The starting design was an 83-residue minibinder that laid two helices against a largely helical site on its target, a bacterial UPF0175 family protein.

Target sequence: MLKVQTLVEAQLYPNTDAVIADALRHLLRARPELKIQLAIYRYQNENISLAKAASFAGVSWAQMKDILLEKGISLKLGVETLTEAQNEIQALRQELHECHCN

Starting design: SEEEREREREINRQVEEQFEALAEIADAMTRNPELSPEKREEIKRRLIDTADTNYDTAEELAGIPPYLRRIYEELMRRIDAAQ

Folding the sequences together gives this model.
Amino acid sequence: MLKVQTLVEAQLYPNTDAVIADALRHLLRARPELKIQLAIYRYQNENISLAKAASFAGVSWAQMKDILLEKGISLKLGVETLTEAQNEIQALRQELHECHCN
Amino acid sequence: SEEEREREREINRQVEEQFEALAEIADAMTRNPELSPEKREEIKRRLIDTADTNYDTAEELAGIPPYLRRIYEELMRRIDAAQ
Repeated sequence: MLKVQTLVEAQLYPNTDAVIADALRHLLRARPELKIQLAIYRYQNENISLAKAASFAGVSWAQMKDILLEKGISLKLGVETLTEAQNEIQALRQELHECHCN
Repeated sequence: SEEEREREREINRQVEEQFEALAEIADAMTRNPELSPEKREEIKRRLIDTADTNYDTAEELAGIPPYLRRIYEELMRRIDAAQ
């Protein structure tokens, strides 16, 4: 059974990380649908934005939104998020104003 | 309709103002030597999360115009570069 280490011992790659990186690059090129599946996973588990998920998946924002909705995934979108963002901005400003404590 | 277009412009204007505020916070963080490394990383994460939420909101409610997309992209580069 061919091992990743054999490719390094044969001096085809400098180390095992280089072998794995090259293999992943070729895999994702051969199977671009995997990037979409990974984007879905990251949206659900790593709390990334829809914008980041779309960029990672190589699709438009609208396409990514449709993909997530088809999977039954809840999206946080709406005017309430503008208010939440303003509150966060105010909190960050206050924290920097008080930064001599931390 | 004209009302709908005005509402969309208002949303994009608010989002733009919030992007500008986030950029000012990133600059202020960079200029503050008393922040711990842990606090810097926390603030960067919060800036990124807030910017991305605003981008998502602008796309959903109004559609994001090219000028605002460019502002978002520049903001993200500035946050990433902040120490």

Binder helix 1 ran along the target helix bearing Leu82, Ile89 and Arg93. Helix 2 followed the same target helix and also reached a second patch around target Leu50, Ala51 and Trp61. All structures and effects described here were computed predictions, plausible but unverified by measurement. Each mutant was made from, and compared with, the best design so far, termed the parent.

The p.Glu34Lys mutation reversed the charge of a binder loop residue that rested against target His100. Once it was made, the binder was predicted to grip the target about as tightly as the parent, which was retained. Lys34 only grazed target Asn102, suggesting that this peripheral position contributed little with either charge.

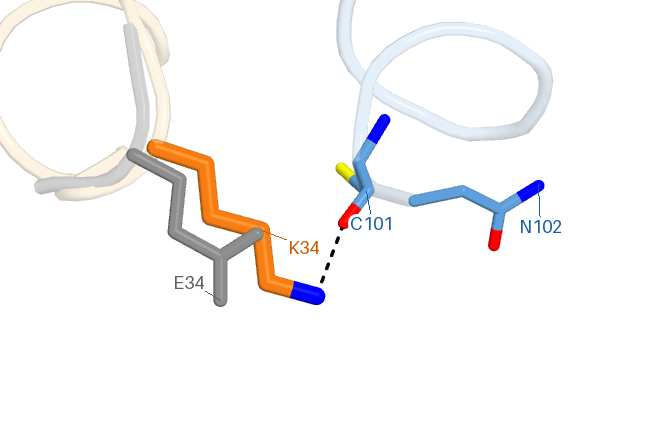
The p.Glu34Lys site near target Cys101 and Asn102, with the old binder laid onto the new pose (old side chain gray, new orange, target residues blue). The close-ups each come from a single predicted structure, whose polar contacts are dashed; the discussion ignores those that don't recur across predictions.

In p.Arg46His, helix 2 gave up an arginine that formed salt bridges with target Glu88 and Glu95 and lay against target Leu92. The swap produced a weaker predicted binder and was not kept. His46 still met Leu92 but made neither salt bridge, probably because histidine is shorter and mostly uncharged.

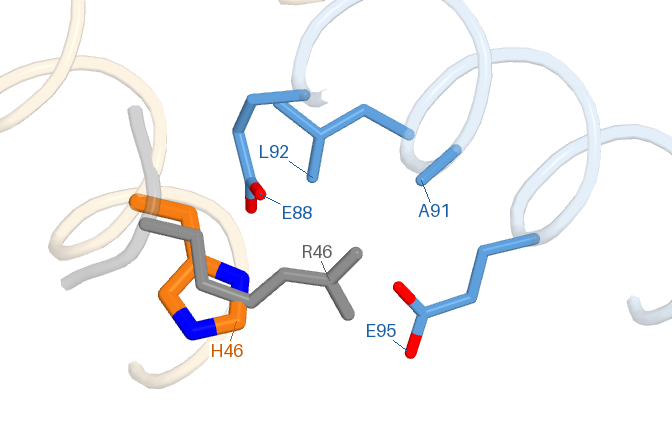
The p.Arg46His site with target Glu88, Ala91, Leu92 and Glu95.

The p.Thr57Val + p.Glu60Ala mutant altered two helix 2 residues. Thr57 had hydrogen-bonded to target Thr81 and touched Leu82, while Glu60 had lain against target Trp61 and Leu77 and paired with Lys65. Predicted binding improved, and the mutant became the parent. Val57 and Ala60 kept the nonpolar contacts while shedding both polar ones. This largely hydrophobic surface may have suited side chains that cost less to remove from water, although neither mutation was tested alone.

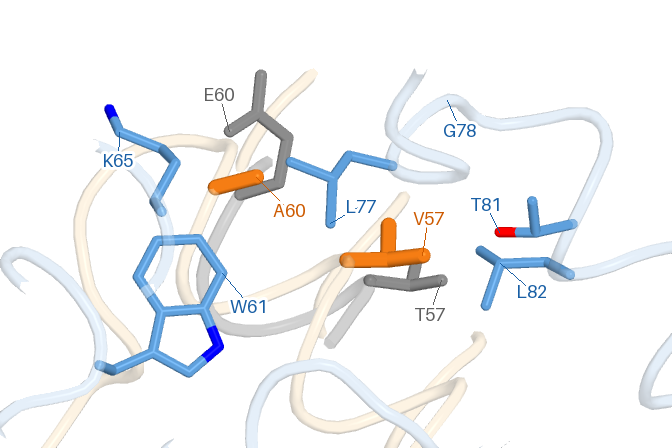
The p.Thr57Val + p.Glu60Ala sites with target Trp61, Lys65, Leu77, Thr81 and Leu82.

The p.Ile25Val mutation shortened a helix 1 residue seated among target Ile89, Leu92, Arg93 and Leu96. Against the target, this form was predicted to perform worse than the parent and was set aside. Val25 merely brushed the last three of those residues, so isoleucine's extra carbon probably helped fill the space between the helices.

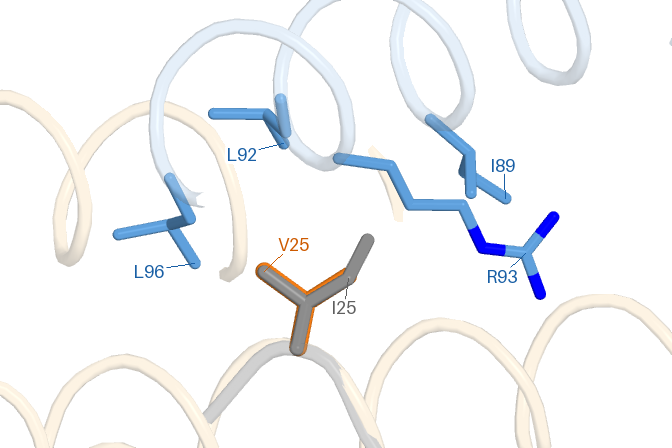
The p.Ile25Val site with target Ile89, Leu92, Arg93 and Leu96.

Two helix 2 acids were replaced in p.Glu42His + p.Asp56Glu. Glu42 had sat near the like-charged target Glu95. Asp56 had hydrogen-bonded to target Trp61 and the backbone of Leu50 and Ala51, while nestling against Leu50 and Leu77. The binder bearing both mutations greatly underperformed the parent in the prediction and was discarded. Neither new residue held a steady contact, and binder Thr53 moved from target Thr81 to Trp61 and Lys65, suggesting a shifted pose. Loss of the Asp56 bonds was a plausible cause, but this mutant did not isolate it.

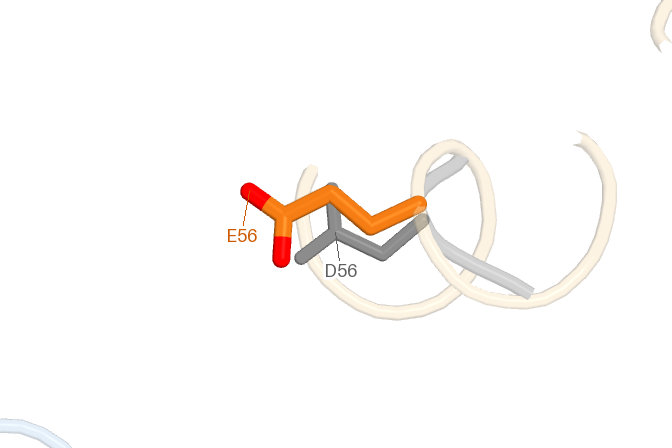
The p.Asp56Glu site, with the old binder laid onto the new pose and no target residue close enough to draw.

The p.Asp56Asn mutation put an amide of similar size in place of the carboxylate that bonded to target Leu50, Ala51 and Trp61. With this change, the binder was expected to grip far more loosely than the parent, and aspartate was retained. Asn56 found no stable partner, and binder Glu59 and Ala60 lost contact with target Trp61. Target Leu50 and Ala51 began a helix, where free backbone NH groups typically favor a negative hydrogen-bond acceptor. Neutral asparagine, with only one side-chain oxygen, probably could not fill that role.

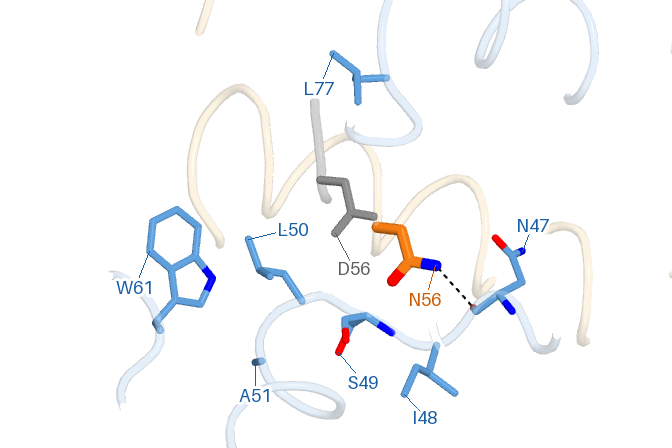
The p.Asp56Asn site with target Ser49, Leu50, Ala51, Trp61 and Leu77.

The p.Thr53Ser mutation removed a methyl group from a helix 2 residue that leaned on target Thr81. The swap left predicted binding much like that of the parent and was not adopted. Ser53 scarcely reached Thr81, but binder Val57 picked up that contact, perhaps compensating.

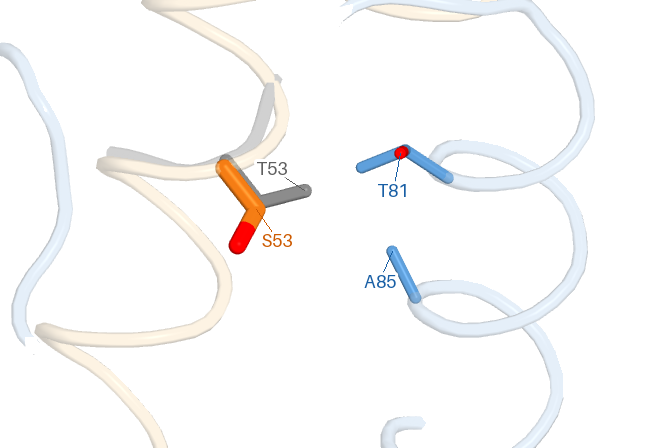
The p.Thr53Ser site with target Thr81 and Ala85.

In p.Glu59Ala, a helix 2 glutamate lying against target Trp61 was truncated. Predicted binding was reduced, and the parent stood. Ala59 still touched Trp61, so the contacts did not readily explain the result, although the longer side chain may have covered more of the ring.

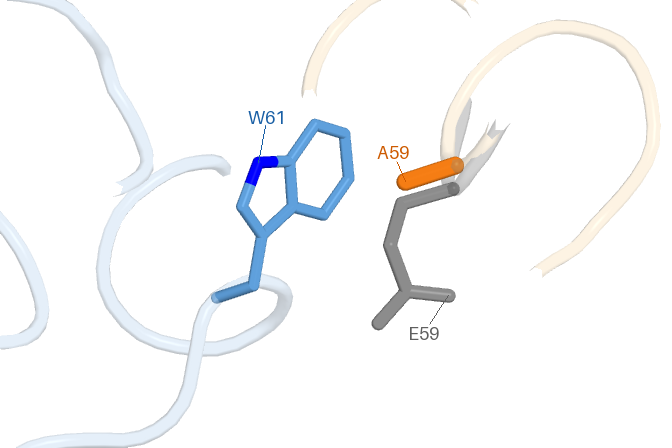
The p.Glu59Ala site with target Trp61.

The p.Asp52Tyr mutation placed an aromatic ring on helix 2, where the parent's aspartate touched target Ser49. This form was predicted to perform better against the target and became the parent. Binder Tyr52 lay against target Ala51, Lys52 and Ser55 and hydrogen-bonded to that serine, while binder Asp49 gained packing against target Lys52. The ring probably helped by covering more of this target helix.

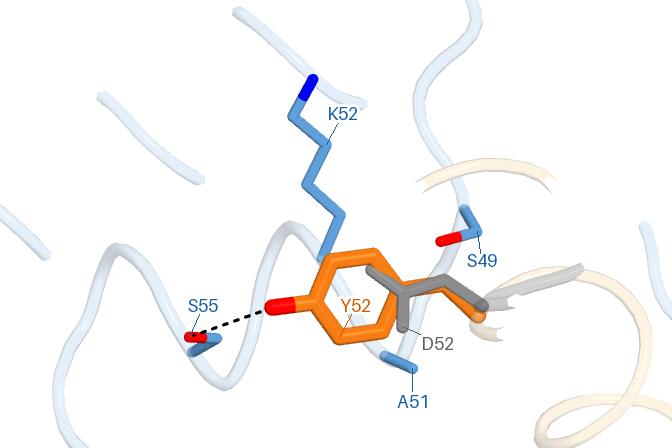
The p.Asp52Tyr site with target Ser49, Ala51, Lys52 and Ser55.

The p.Thr53Tyr + p.Val57Tyr mutant added two more rings to helix 2, where Thr53 had met target Thr81 and Ala85, and Val57 had met target Leu82. The binder bearing them fell far below the parent in predicted binding and was dropped. It could not be placed on the target with confidence, leaving its contacts unknown. One or both tyrosines may have been too bulky for this closely fitted region.

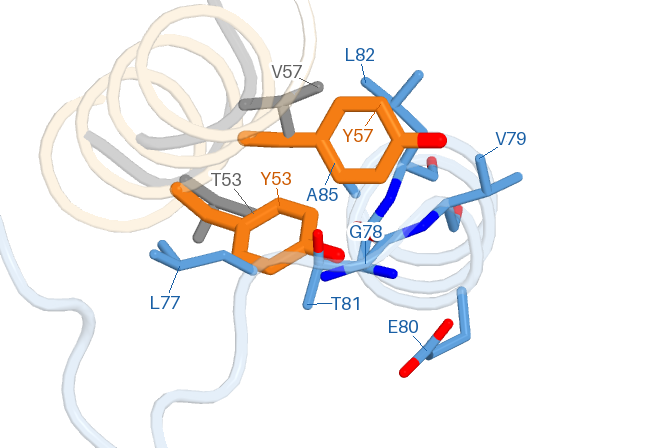
The p.Thr53Tyr + p.Val57Tyr mutant laid onto the parent's pose, with target Leu77, Val79, Thr81, Leu82 and Ala85.

In p.Asp49Trp + p.Tyr52Trp, tryptophans replaced two helix 2 residues. Asp49 had formed a salt bridge with target Lys52, and Tyr52 had covered target Ala51, Lys52 and Ser55. Once both were changed, the modelled grip was far looser than that of the parent, which was retained. No reliable pose emerged. Excess bulk or the loss of polar contacts could have been responsible, and the two mutations' effects could not be separated.

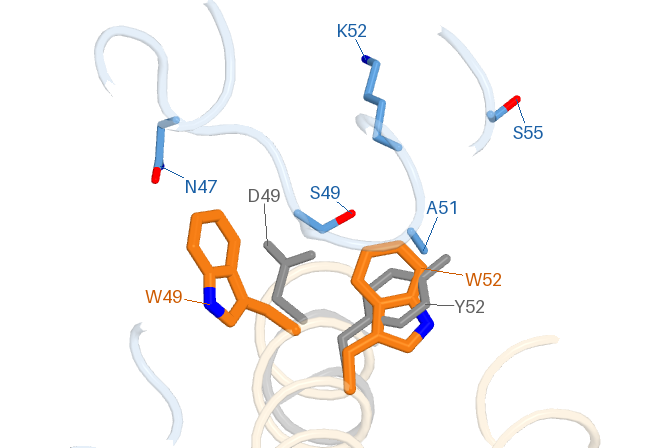
The p.Asp49Trp + p.Tyr52Trp sites with target Asn47, Ser49, Ala51, Lys52 and Ser55.

The p.Lys39Arg + p.Asp49Glu mutant conserved the charges of two helix 2 residues, which paired with target Glu95 and Lys52, respectively. Swapping them in gave a weaker predicted binder, and neither was kept. Both salt bridges survived, but binder Gln18 lost its hydrogen bond to the backbone of target Leu82 and its contact with Ala85. The larger side chains may have nudged the binder out of its previous fit.

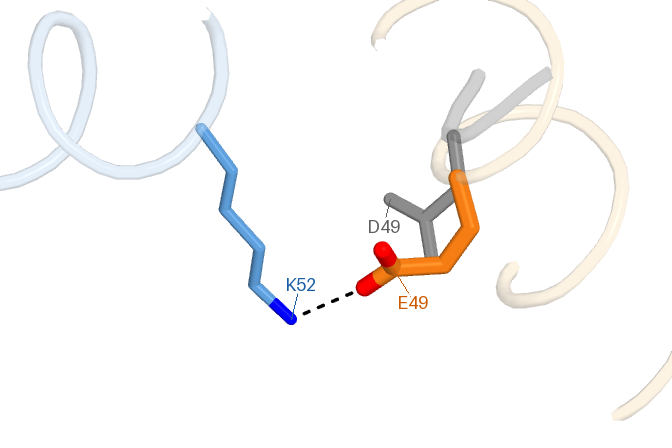
The p.Asp49Glu site with target Lys52.

The p.Asn54Thr mutation changed a helix 2 residue that only skimmed target Leu82 and Ala85. Computed binding was reduced, and asparagine stayed. Thr54 made the same faint contacts, which offered no direct explanation. The effect may have been indirect, since binder Gln18 again lost its bond to target Leu82, although some nonpolar contacts appeared elsewhere.

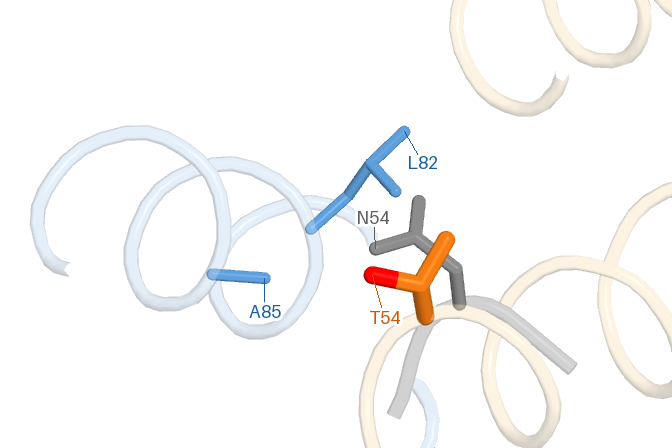
The p.Asn54Thr site with target Leu82 and Ala85.

The p.Val15Ile mutation lengthened a helix 1 residue that hardly reached target Leu82. Against the target, this form was predicted to perform better than the parent and replaced it. Ile15 and binder Asn54 both now rested on Leu82, and binder Val57 gained contact with target Val79. The added carbon probably closed a small gap around the leucine.

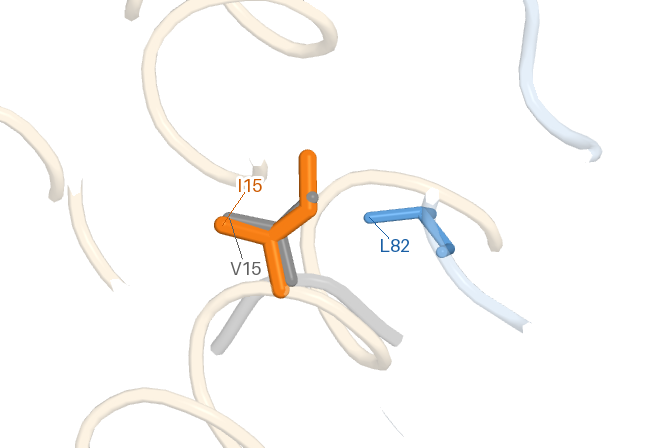
The p.Val15Ile site with target Leu82.

The p.Glu24Arg + p.Asp56Ile mutant altered both helices. Glu24 had formed a salt bridge with target Arg93, and Asp56 had bonded to target Leu50, Ala51 and Trp61. The binder bearing this pair was predicted to underperform the parent by a wide margin and was discarded. Arg24 brought a like charge close to target Arg93, while Ile56 only grazed target Leu75. Repulsion and lost hydrogen bonds may both have contributed, the latter in keeping with p.Asp56Asn.

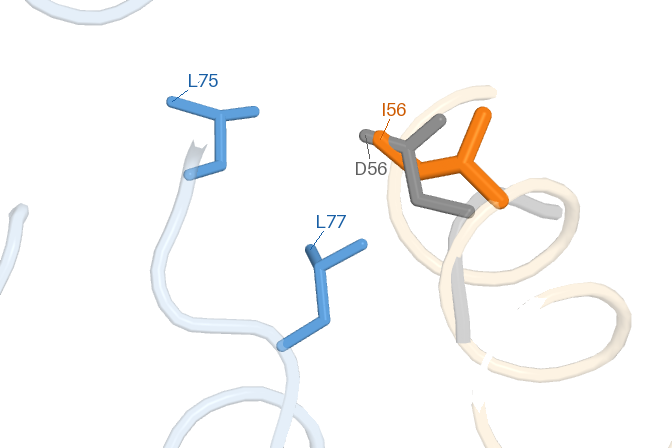
The p.Asp56Ile site with target Leu75 and Leu77, the old binder laid onto the new pose.

The p.Gln18Arg mutation replaced a helix 1 glutamine that hydrogen-bonded to the backbone of target Leu82 and lay across Ala85, Gln86 and Ile89. With arginine swapped in, the binder was predicted to be weaker, and the parent stood. Arg18 bonded to target Gln86 instead and still touched Ile89, but binder Ile11, Ile15 and Ala21 lost their packing. The longer side chain may have lifted this stretch of helix away from the target.

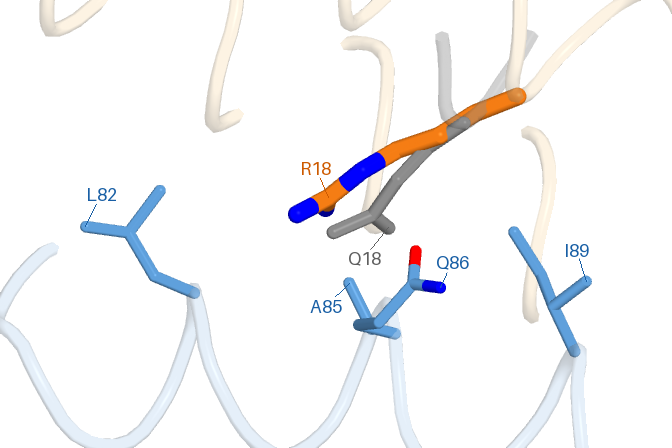
The p.Gln18Arg site with target Leu82, Ala85, Gln86 and Ile89.

In p.Tyr52Arg + p.Asp56Gly, helix 2 exchanged the ring lying on target Ala51 and Lys52 and the carboxylate bonded to target Leu50, Ala51 and Trp61. Predicted binding was greatly reduced, and the mutant was not kept. Both new residues made only glancing contact with target Trp61, as Gly56 did with target Leu77. Glycine could not supply the side-chain hydrogen bonds and may also have loosened the helix, although its share of the loss was not isolated.

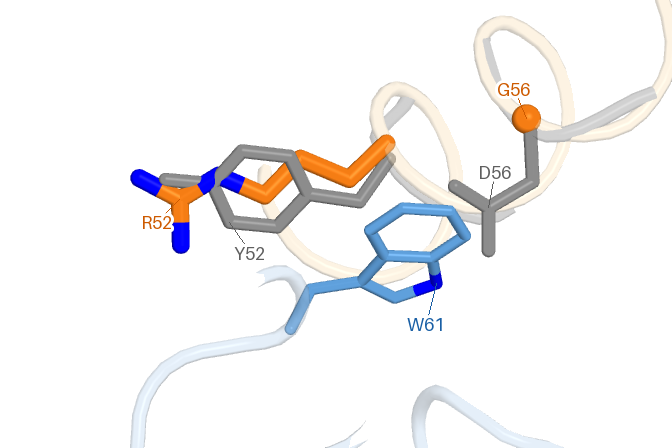
The p.Tyr52Arg + p.Asp56Gly sites with target Trp61, the old binder laid onto the new pose.

The best design overall carried p.Val15Ile + p.Asp52Tyr + p.Thr57Val + p.Glu60Ala. It was predicted to bind far better than the starting design, and its interface was modelled with confidence.

Final design: SEEEREREREINRQIEEQFEALAEIADAMTRNPELSPEKREEIKRRLIDTAYTNYDVAEALAGIPPYLRRIYEELMRRIDAAQ

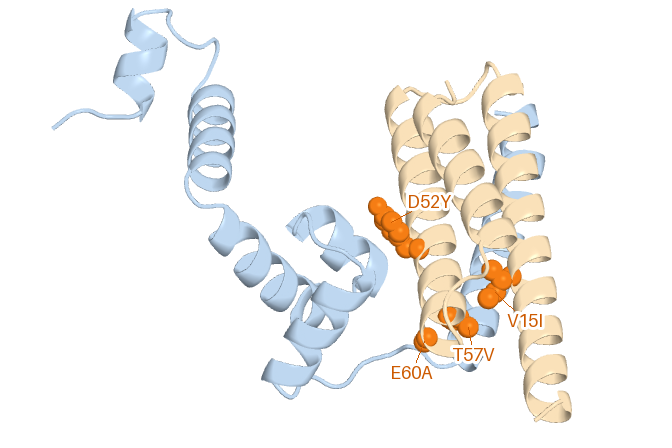
The whole final complex, with the target pale blue, the binder pale orange and the side chains that differ from the start as orange spheres.

Taken together, the predictions favored aspartate at binder position 56, bonded to target Trp61 and the backbone of Leu50 and Ala51. Every mutant that replaced it fared far worse, even with asparagine as the sole change. Nearby on the binder, they favored tyrosine over aspartate at 52, glutamate over alanine at 59, and the small nonpolar pair Val57 and Ala60, which were tested only together.

Along the long target helix, the predictions favored isoleucine over valine at binder positions 15 and 25, glutamine at 18 to reach the backbone of target Leu82, and arginine at 46 to bridge target Glu88 and Glu95. Lysine at binder position 34 and serine at 53 were tolerated without gain. The predictions disfavored paired tyrosines at 53 and 57, paired tryptophans at 49 and 52, threonine at 54, and joint lengthening of the charged residues at 39 and 49. In the models, this target preferred snug nonpolar packing around precisely placed polar groups, and even conservative substitutions could upset that fit.